# Varying a nanobody against a putative bacterial endonuclease

A tyrosine on a strand of the target, a putative bacterial endonuclease, marked the site where the nanobody's first and third binding loops converged. All structures here were computer models, and the binding outcomes were predicted from them rather than measured.

Target sequence: MFYVYILKSEKDGNLYTGYTNNLKRRIEEHNSGKSTSTKLRKPFELIYYEAYKLREDATHREKMLKEHGRSLGGLKRRISKSLKS

Starting nanobody sequence: QVQLVESGGGLVQPGGSLRLSCVASGFEGIPKDQISMGWFRQAPGKEREGLSLISLNEKGRTSYSDSVKGRFTISRDNAKNTVYLQMNSLKPEDTAVYYCVAFVGGLNSEYDYWGQGTQVTVSS

In silico complex, binder last:
């Protein structure tokens, strides 16, 4: 299974989208702060994920969420309580 | 796409101040609550170091590395699509190429955008 996920940075309040075949490991990697790109934005909280059988469906979904504000806007409405917790 | 242009680098004496600017373009259609902008630097022989980030969301929260906290201040001007780094109490150790960065929507490097860099030299 391939997962498309949304993290919220506790540091900056922004939403970040990614995909992986191992959610727990990927979140731990982001929260380790070893990457220069994540060090100033950690910690990250998982607030939502979707599962896809095929990688191509997951990568297409990730792209739509990142590049098309209407896709992310629709999802935010569906998970509005999770975004505020 | 996204383009970042830095300015404001140069030569300055120890204890002096400098203000860097970064003008961004190409964010049309990208949700602002997915964008952080900020500054990294790379000194000769050293790895690139993250200095400060500011989110482009409504709250505009900031973060700083311990090496510059209290001396450097990041700010933004949304009307001009510009992010600034005010650098005070400069030391010779601050000598580096300073890069503007934008992290857009993801945590993978393919969504990181970098400027060309501007040289800052602190020496007497």
């Amino acid at each position: 299974m391939f997962y498309v996920y949304i993290l919220k940075s506790e540091k900056d309040g922004n939403l970040y989208t990614g995909y992986t075949n191992n959610l727990k490991r990927r979140i731990e990697e982001h929260n380790s702060g070893k990457s220069t790109s994540t060090k100033l934005r950690k910690p990250f909280e998982l607030i939502y994920y979707e599962a896809y059988k095929l990688r191509e469906d997951a990568t297409h979904r990730e792209k739509m969420l990142k590049e098309h504000g209407r896709s992310l806007g629709g999802l935010k409405r569906r998970i509005s309580k999770s975004l505020k917790s | 796409q996204v383009q970042l242009v830095e300015s404001g680098g140069g030569l300055v004496q120890p204890g002096g101040s400098l203000r860097l600017s970064c003008v961004a373009s190409g964010f049309e259609g990208i949700p602002k609550d997915q964008i952080s902008m900020g500054w990294f630097r790379q000194a000769p022989g050293k790895e690139r170091e993250g200095l400060s980030l500011i989110s482009l969301n409504e709250k505009g929260r900031t973060s700083y590395s311990d090496s510059v906290k209290g001396r450097f201040t990041i700010s933004r001007d949304n009307a001009k699509n510009t992010v600034y780094l005010q650098m005070n109490s400069l030391k010779p150790e601050d000598t580096a190429v300073y890069y503007c960065v934008a992290f857009v929507g993801g945590l993978n490097s393919e969504y990181d955008y970098w400027g060309q860099g501007t040289q800052v030299t602190v020496s007497s």

Numbering runs sequentially along each chain and follows no antibody scheme. That tyrosine, target Tyr16, hydrogen-bonded to binder Ser36 in CDR1 and lay against Leu107 in CDR3, while CDR2 met the target loops around Asp12 and Leu40. Each mutant was built on, and compared with, the best design so far, called the incumbent.

## Mutant 1: F103Y

Binder Phe103, in CDR3, rested against target Ser37 and Arg41. F103Y appeared detrimental to predicted binding. The mutant could not be placed reliably on the target, so poor accommodation of the added hydroxyl was only a guess.

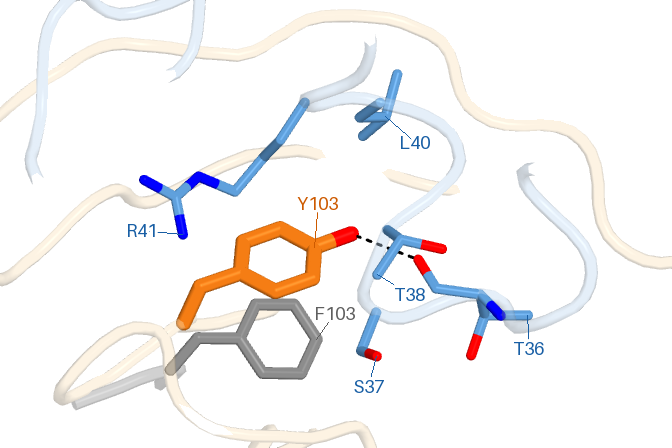
F103Y, with the old side chain gray, the new one orange, and target residues including Ser37 and Arg41 blue. Only one of the repeated predictions is pictured each time, with dashes for its possible hydrogen bonds; a bond that most other predictions lack is treated as absent in the text.

## Mutant 2: F103Y+G105T

The same tyrosine was paired with a substitution at binder Gly105, whose backbone hydrogen-bonded to that of target Thr17. The prediction was a setback. No dependable complex emerged, and since F103Y was unfavorable alone, the threonine's share remained unknown.

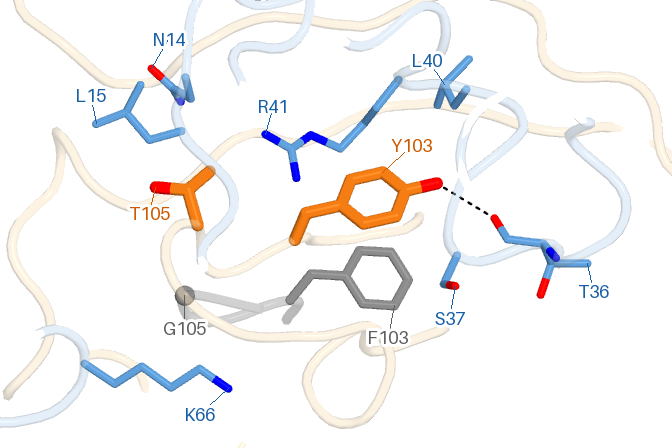
F103Y+G105T near target Leu15, Ser37, Arg41 and Lys66.

## Mutant 3: G29Q+S55T

Binder Gly29, in CDR1, grazed target Glu67 and Gly69, while Ser55, in CDR2, lay against target Asp12. For modeled binding, G29Q+S55T was detrimental. The new contacts were uncertain. Lost glycine flexibility or crowding by threonine's extra methyl could have been responsible.

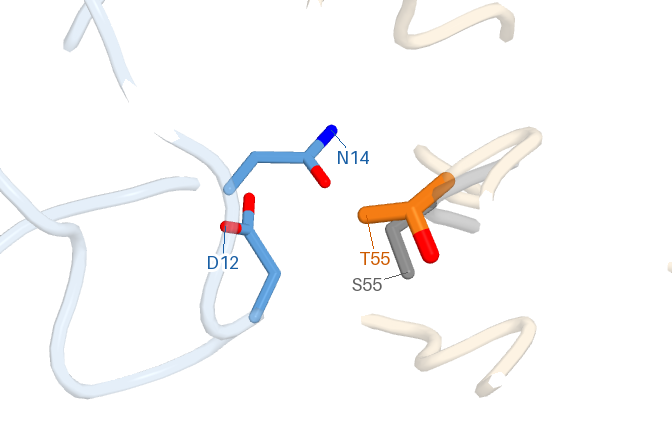
S55T beside target Asp12 and Asn14.

## Mutant 4: D33T

Binder Asp33, in CDR1, formed a salt bridge with target Lys76 and a main-chain hydrogen bond with Leu15. In the predictions, D33T roughly matched the incumbent, which was retained.

The binder shifted, leaving Thr33 only brushing target Asp12 and Asn14. Binder Ile35 lost its bond to target Asn14, but Thr62 gained one to target Lys11, and Leu107 reached target Ile6. Such exchanges may have offset the missing salt bridge.

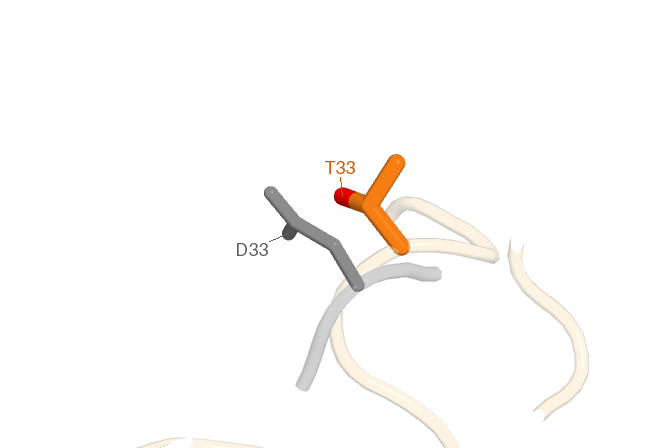
D33T, with the old binder laid onto the new pose and no target residue close enough to draw.

## Mutant 5: F103W

Tryptophan enlarged the ring of binder Phe103, which had contacted target Ser37 and Arg41. With F103W, the complex was expected to be less stable. Its geometry was unresolved, but together with F103Y, the result suggested little room for anything larger than phenylalanine.

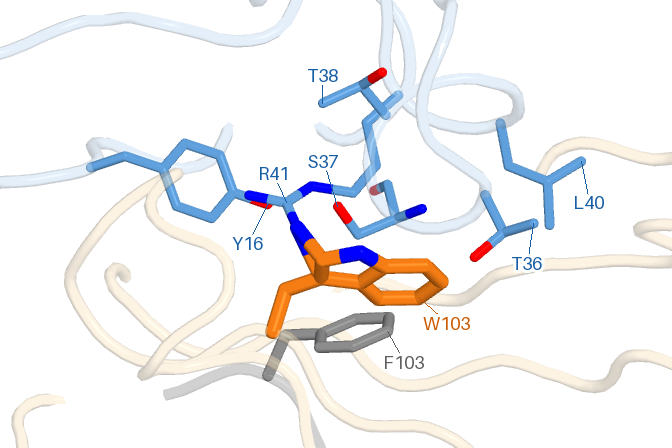
F103W among target Tyr16, Ser37, Leu40 and Arg41.

## Mutant 6: N57T+G105Y

Binder Asn57, in CDR2, hydrogen-bonded to target Asn14 and the Asp12 backbone, while Gly105 paired with target Thr17. Predicted binding deteriorated sharply after N57T+G105Y. No trustworthy arrangement was found. A ring might have obstructed the close backbone approach at position 105, though losing the asparagine could also have mattered.

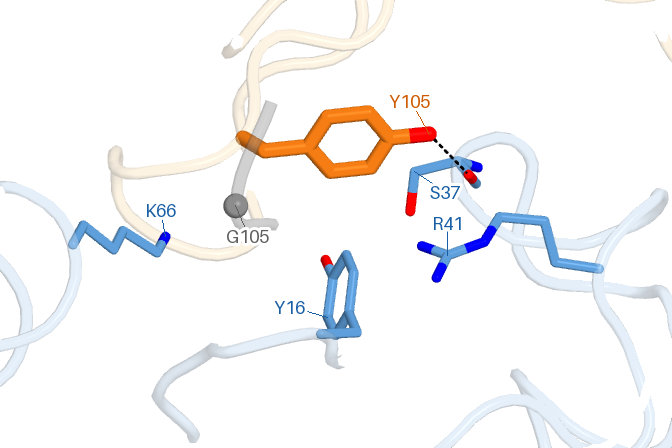
G105Y near target Tyr16, Ser37, Arg41 and Lys66.

## Mutant 7: L56K

Binder Leu56, in CDR2, had no persistent contact with the target. L56K appeared detrimental to computed binding. The mutant's placement was uncertain, and contacts did not explain the loss.

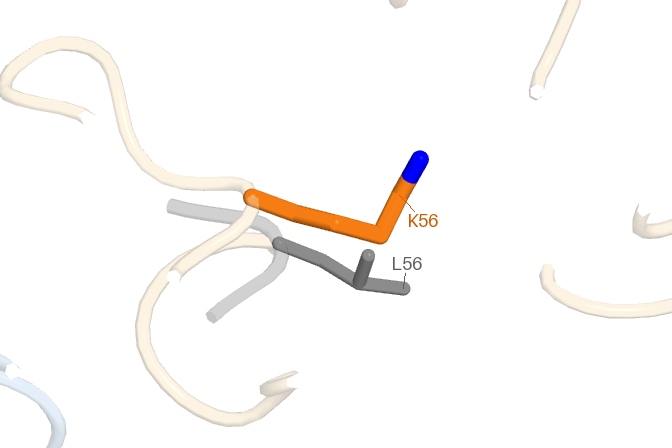
L56K, with no target residue near enough to be shown.

## Mutant 8: D33Y

Tyrosine replaced binder Asp33, the partner of target Leu15 and Lys76. The modeled result was a large setback, with no reliable binding geometry. Because threonine had been tolerated, the ring's bulk seemed a likelier cause than loss of charge alone.

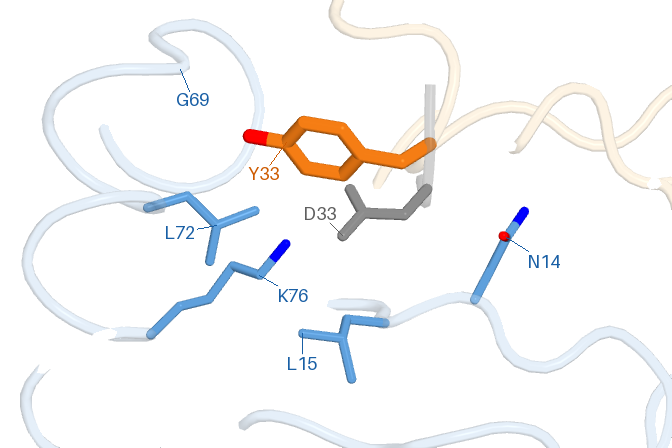
D33Y near target Leu15, Leu72 and Lys76.

## Mutant 9: P31L

Binder Pro31, in CDR1, made only glancing contact with target Lys66, Gly69 and Leu72. For predicted binding, P31L was strongly beneficial, and this mutant replaced the starting design as the incumbent.

Leu31 settled against target Gly69 and Leu72, and binder Gly29 gained a main-chain hydrogen bond with Gly69. Leucine probably reached nonpolar surface on this helical stretch that proline could not cover. Removing proline's ring may also have let the loop adjust.

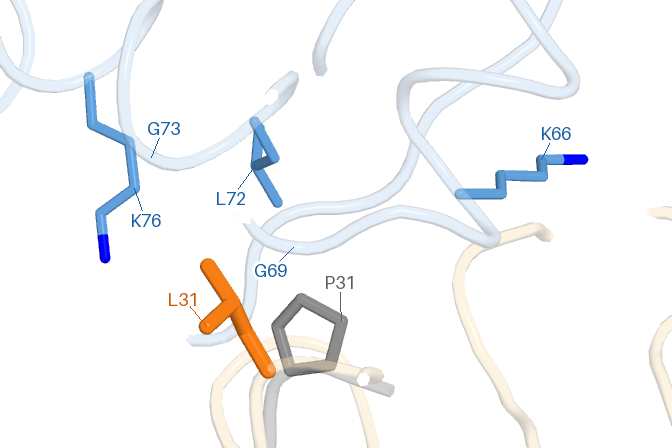
P31L beside target Lys66, Gly69 and Leu72.

## Mutant 10: G105N

Binder Gly105, the backbone partner of target Thr17, became asparagine. In the models, this mutant fell far below the incumbent.

Asn105 hydrogen-bonded to target Thr17 and the Leu65 backbone and leaned on Lys66. However, the main-chain pairing with Thr17 disappeared, as did binder Gly29's bond to target Gly69. The added side-chain contacts apparently could not replace the fit that glycine allowed.

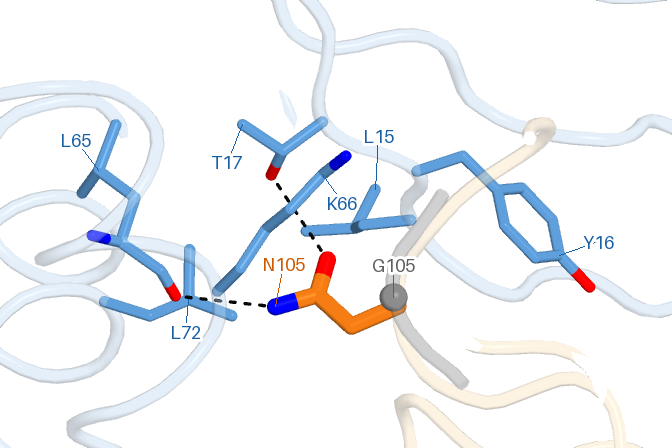
G105N among target Thr17, Leu65 and Lys66.

## Mutant 11: G29Y+F103N

In the incumbent, Gly29 bonded to the backbone of target Gly69, and Phe103 lay against target Ser37 and Arg41. With G29Y+F103N, the complex was expected to be much less stable. It could not be modeled with confidence. Either a distorted CDR1 or lost aromatic packing in CDR3 was plausible.

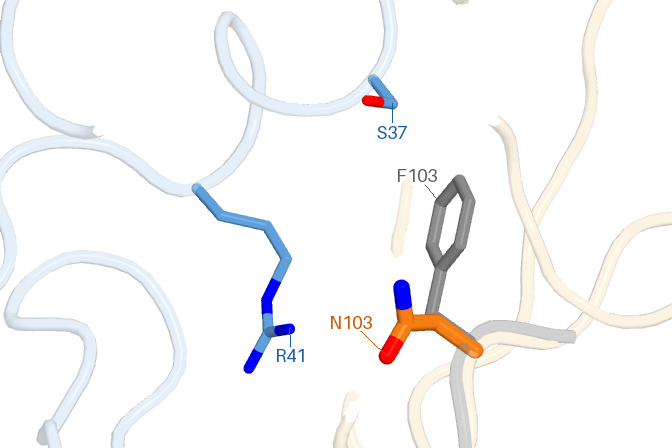
F103N beside target Ser37 and Arg41.

## Mutant 12: D33P+G105A

Binder Asp33 and Gly105 paired with the backbones of target Leu15 and Thr17, respectively, and Asp33 also bridged to Lys76. Computed binding deteriorated greatly after D33P+G105A. No clear pose emerged. Proline lacks an amide hydrogen and alanine restricts backbone angles, so either might have disturbed the pairing.

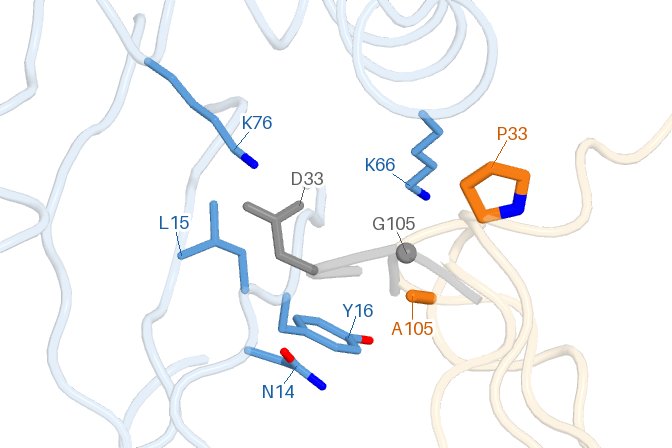
D33P+G105A near target Leu15, Tyr16, Lys66 and Lys76.

## Mutant 13: L53I+G106R

Binder Leu53, in CDR2, contacted target Leu40 and Arg41, while Gly106, in CDR3, skimmed target Tyr16, Thr17, Arg41 and Lys66. L53I+G106R appeared highly detrimental to predicted binding.

Ile53 kept leucine's partners and added target Asp12. Arg106 formed a salt bridge with target Glu62 but pressed against the like-charged Lys66, and binder Gly29, Gln34 and Asn57 lost hydrogen bonds. Repulsion or crowding may have outweighed the bridge, although neither substitution was tested alone.

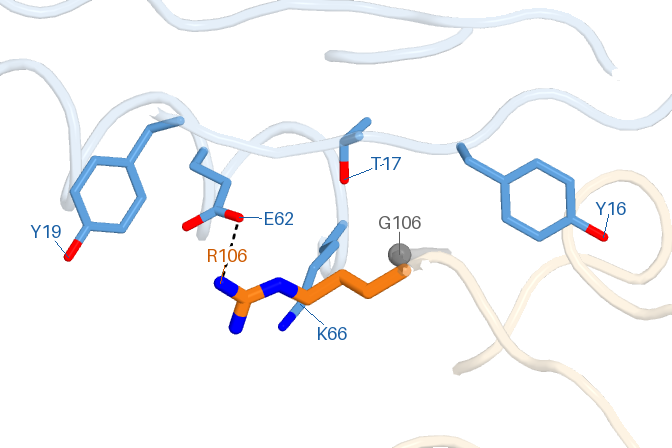
G106R near target Tyr16, Glu62 and Lys66.

## Mutant 14: F103Y+G105S

These substitutions put hydroxyl groups at binder Phe103, next to target Ser37 and Arg41, and at Gly105, opposite target Thr17. The prediction was a major setback. Contacts could not be assigned, but the result fitted the idea that this part of CDR3 had little spare room.

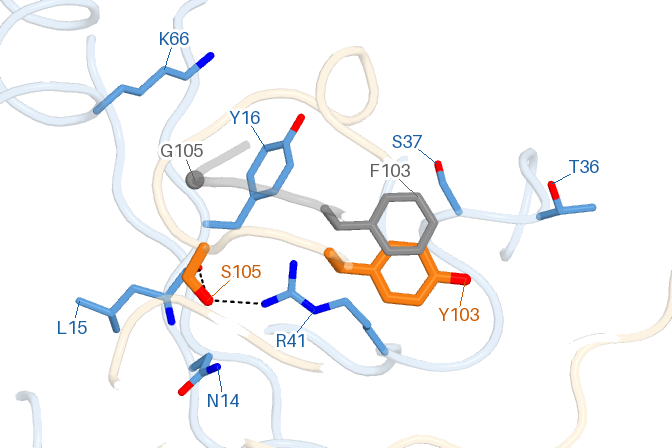
F103Y+G105S near target Tyr16, Ser37, Arg41 and Lys66.

## Mutant 15: D33F+L53I

Binder Asp33 engaged target Leu15 and Lys76, and Leu53 rested on target Leu40 and Arg41. For modeled binding, D33F+L53I was strongly detrimental.

Ile53 preserved its packing. Phe33 gave up aspartate's polar bonds and lay on target Leu72, which binder Leu31 no longer touched. The ring may have displaced a useful neighbor, consistent with D33Y, though a cost from L53I could not be excluded.

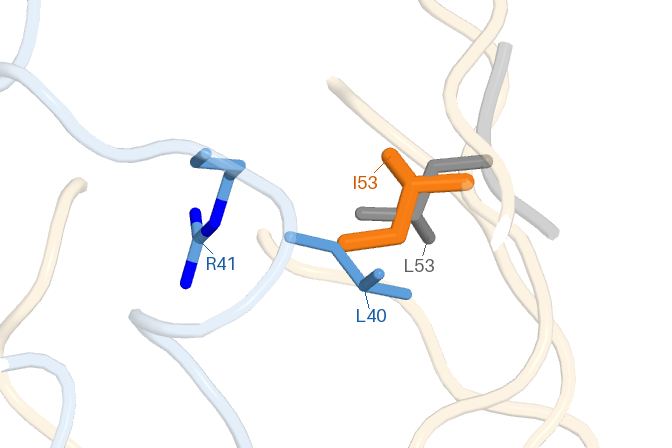
L53I beside target Leu40 and Arg41.

## Mutant 16: K59E+N108G

Binder Lys59, in CDR2, had no lasting target contact, while Asn108, in CDR3, hydrogen-bonded to target Arg26. K59E+N108G outperformed the incumbent in the predictions, and both substitutions were carried forward with P31L.

Glu59 also lacked a steady partner, but the Gly108 backbone bonded to target Ser37. Binder Asp112 and Gly106 gained bonds to target Ser37 and Arg41, respectively, while binder Leu53 and Ser63 lost some contacts. Glycine may have let CDR3 settle differently, or glutamate may have suited the target's many basic residues from a distance.

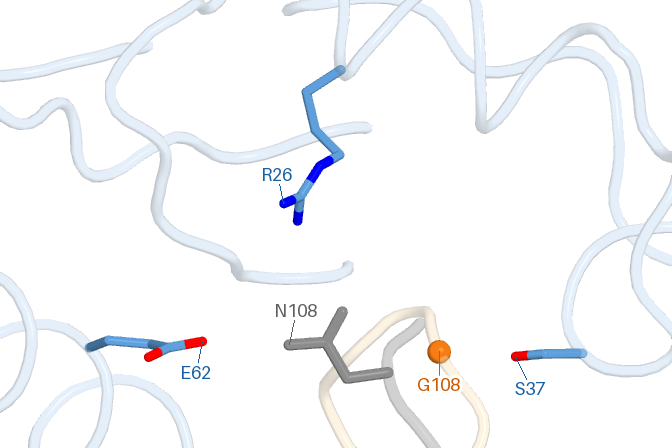
N108G near target Arg26, Ser37 and Glu62.

## Mutant 17: G106L+Y111P

Binder Gly106 now bonded through its backbone to target Arg41. Tyr111, also in CDR3, hydrogen-bonded to target Glu62 and Lys66 and lay along that lysine. With G106L+Y111P, the complex was expected to be far less stable.

Leu106 kept the backbone bond and reached Lys66, but Pro111 made no consistent contact, and binder Gln34 lost its bond to Lys66. Removing tyrosine's interactions was a plausible cause, as was crowding by leucine.

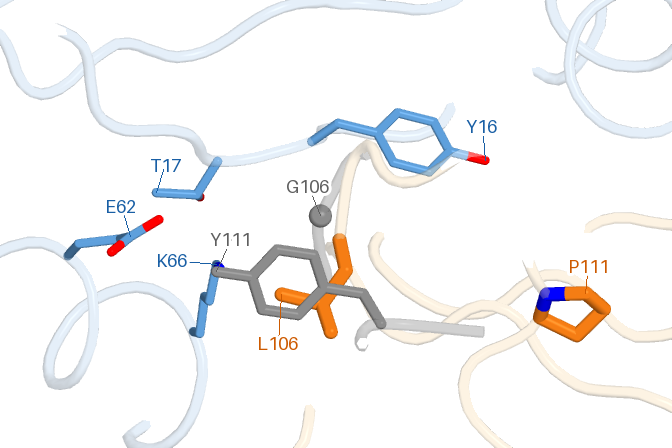
G106L+Y111P near target Tyr16, Thr17, Glu62 and Lys66.

## Mutant 18: Q34F+N57R

Binder Gln34, in CDR1, bonded to the backbone of target Lys66 and touched Lys66 and Leu72. Binder Asn57 bonded to target Asp12 and Asn14. Predicted binding improved after Q34F+N57R, making this mutant the incumbent.

Phe34 nestled among target Leu15, Tyr16, Thr17, Leu65, Lys66 and Leu72, while Arg57 bonded to the target Gly13 backbone and lay on Leu15. Binder Ile30 gained packing against target Lys66 and Glu67, and Leu31 paired with the Lys66 backbone, although Gly29 lost its bond. The ring probably filled a largely nonpolar hollow between strand and helices, but this pair alone could not assign credit.

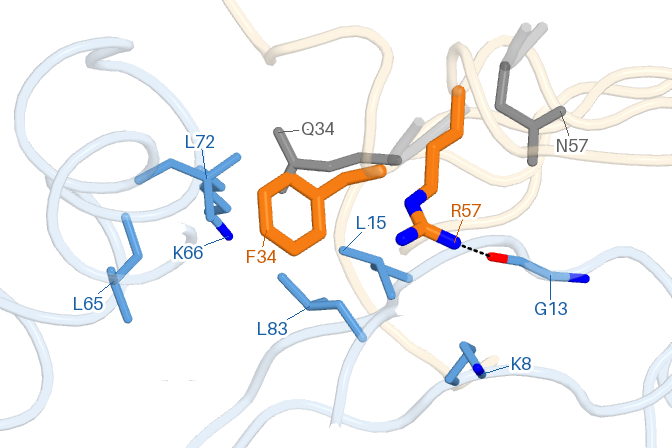
Q34F+N57R among target Gly13, Leu15, Leu65, Lys66 and Leu72.

## Mutant 19: F34Q

Binder Phe34, seated between the target's Leu15 strand and helical Leu65 and Leu72, reverted to glutamine while Arg57 stayed. F34Q appeared severely detrimental to predicted binding, so phenylalanine was retained.

Gln34 recovered its bond to the target Lys66 backbone and still touched Leu72, but the wider packing vanished, along with the contacts just gained by binder Ile30 and Leu31. This single substitution showed that Phe34 mattered in this background, probably by both filling the hollow and positioning CDR1.

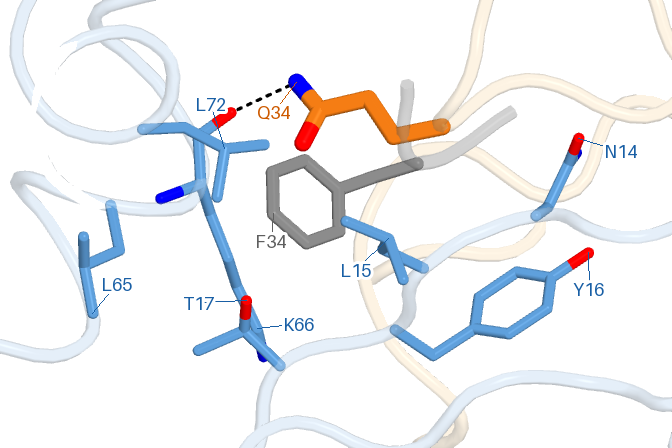
F34Q among target Leu15, Tyr16, Leu65, Lys66 and Leu72.

## The final design and what the target favored

The best design was mutant 18, carrying P31L+Q34F+N57R+K59E+N108G. It was predicted to bind far better than the start, with a confidently modeled interface.

Final sequence: QVQLVESGGGLVQPGGSLRLSCVASGFEGILKDFISMGWFRQAPGKEREGLSLISLREEGRTSYSDSVKGRFTISRDNAKNTVYLQMNSLKPEDTAVYYCVAFVGGLGSEYDYWGQGTQVTVSS

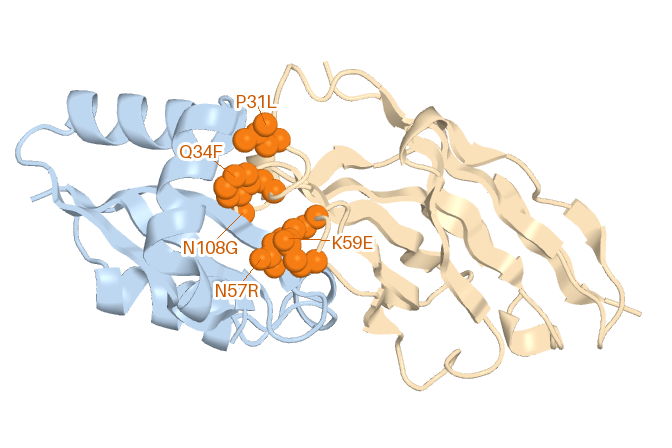
The whole final complex, with the target pale blue, the binder pale orange, and side chains that differ from the start as orange spheres.

The predictions favored hydrophobic side chains in CDR1: leucine at binder position 31 against target Gly69 and Leu72, and phenylalanine at 34 among target Leu15, Leu65 and Leu72. Single substitutions supported both. Arg57, Glu59 and Gly108 arrived in favorable pairs, so their individual value remained unproven.

The favored interface also kept backbone pairing with the target strand, through binder Asp33 and Gly105. Position 105 did best with no side chain, while 33 accepted aspartate or, with a shifted pose, threonine. Phenylalanine suited position 103 against target Ser37 and Arg41. Binder Leu53 covered target Leu40, and the unvaried Leu107 and Arg61 contacted target Tyr16 and Asp12, respectively.

The predictions argued against aromatic bulk at binder position 33, larger rings at 103, side chains at 105 and lysine at 56. Less certainly, they disfavored enlarging Gly106 or replacing Tyr111. Overall, they favored filling nonpolar space while preserving the backbone fit along the target strand.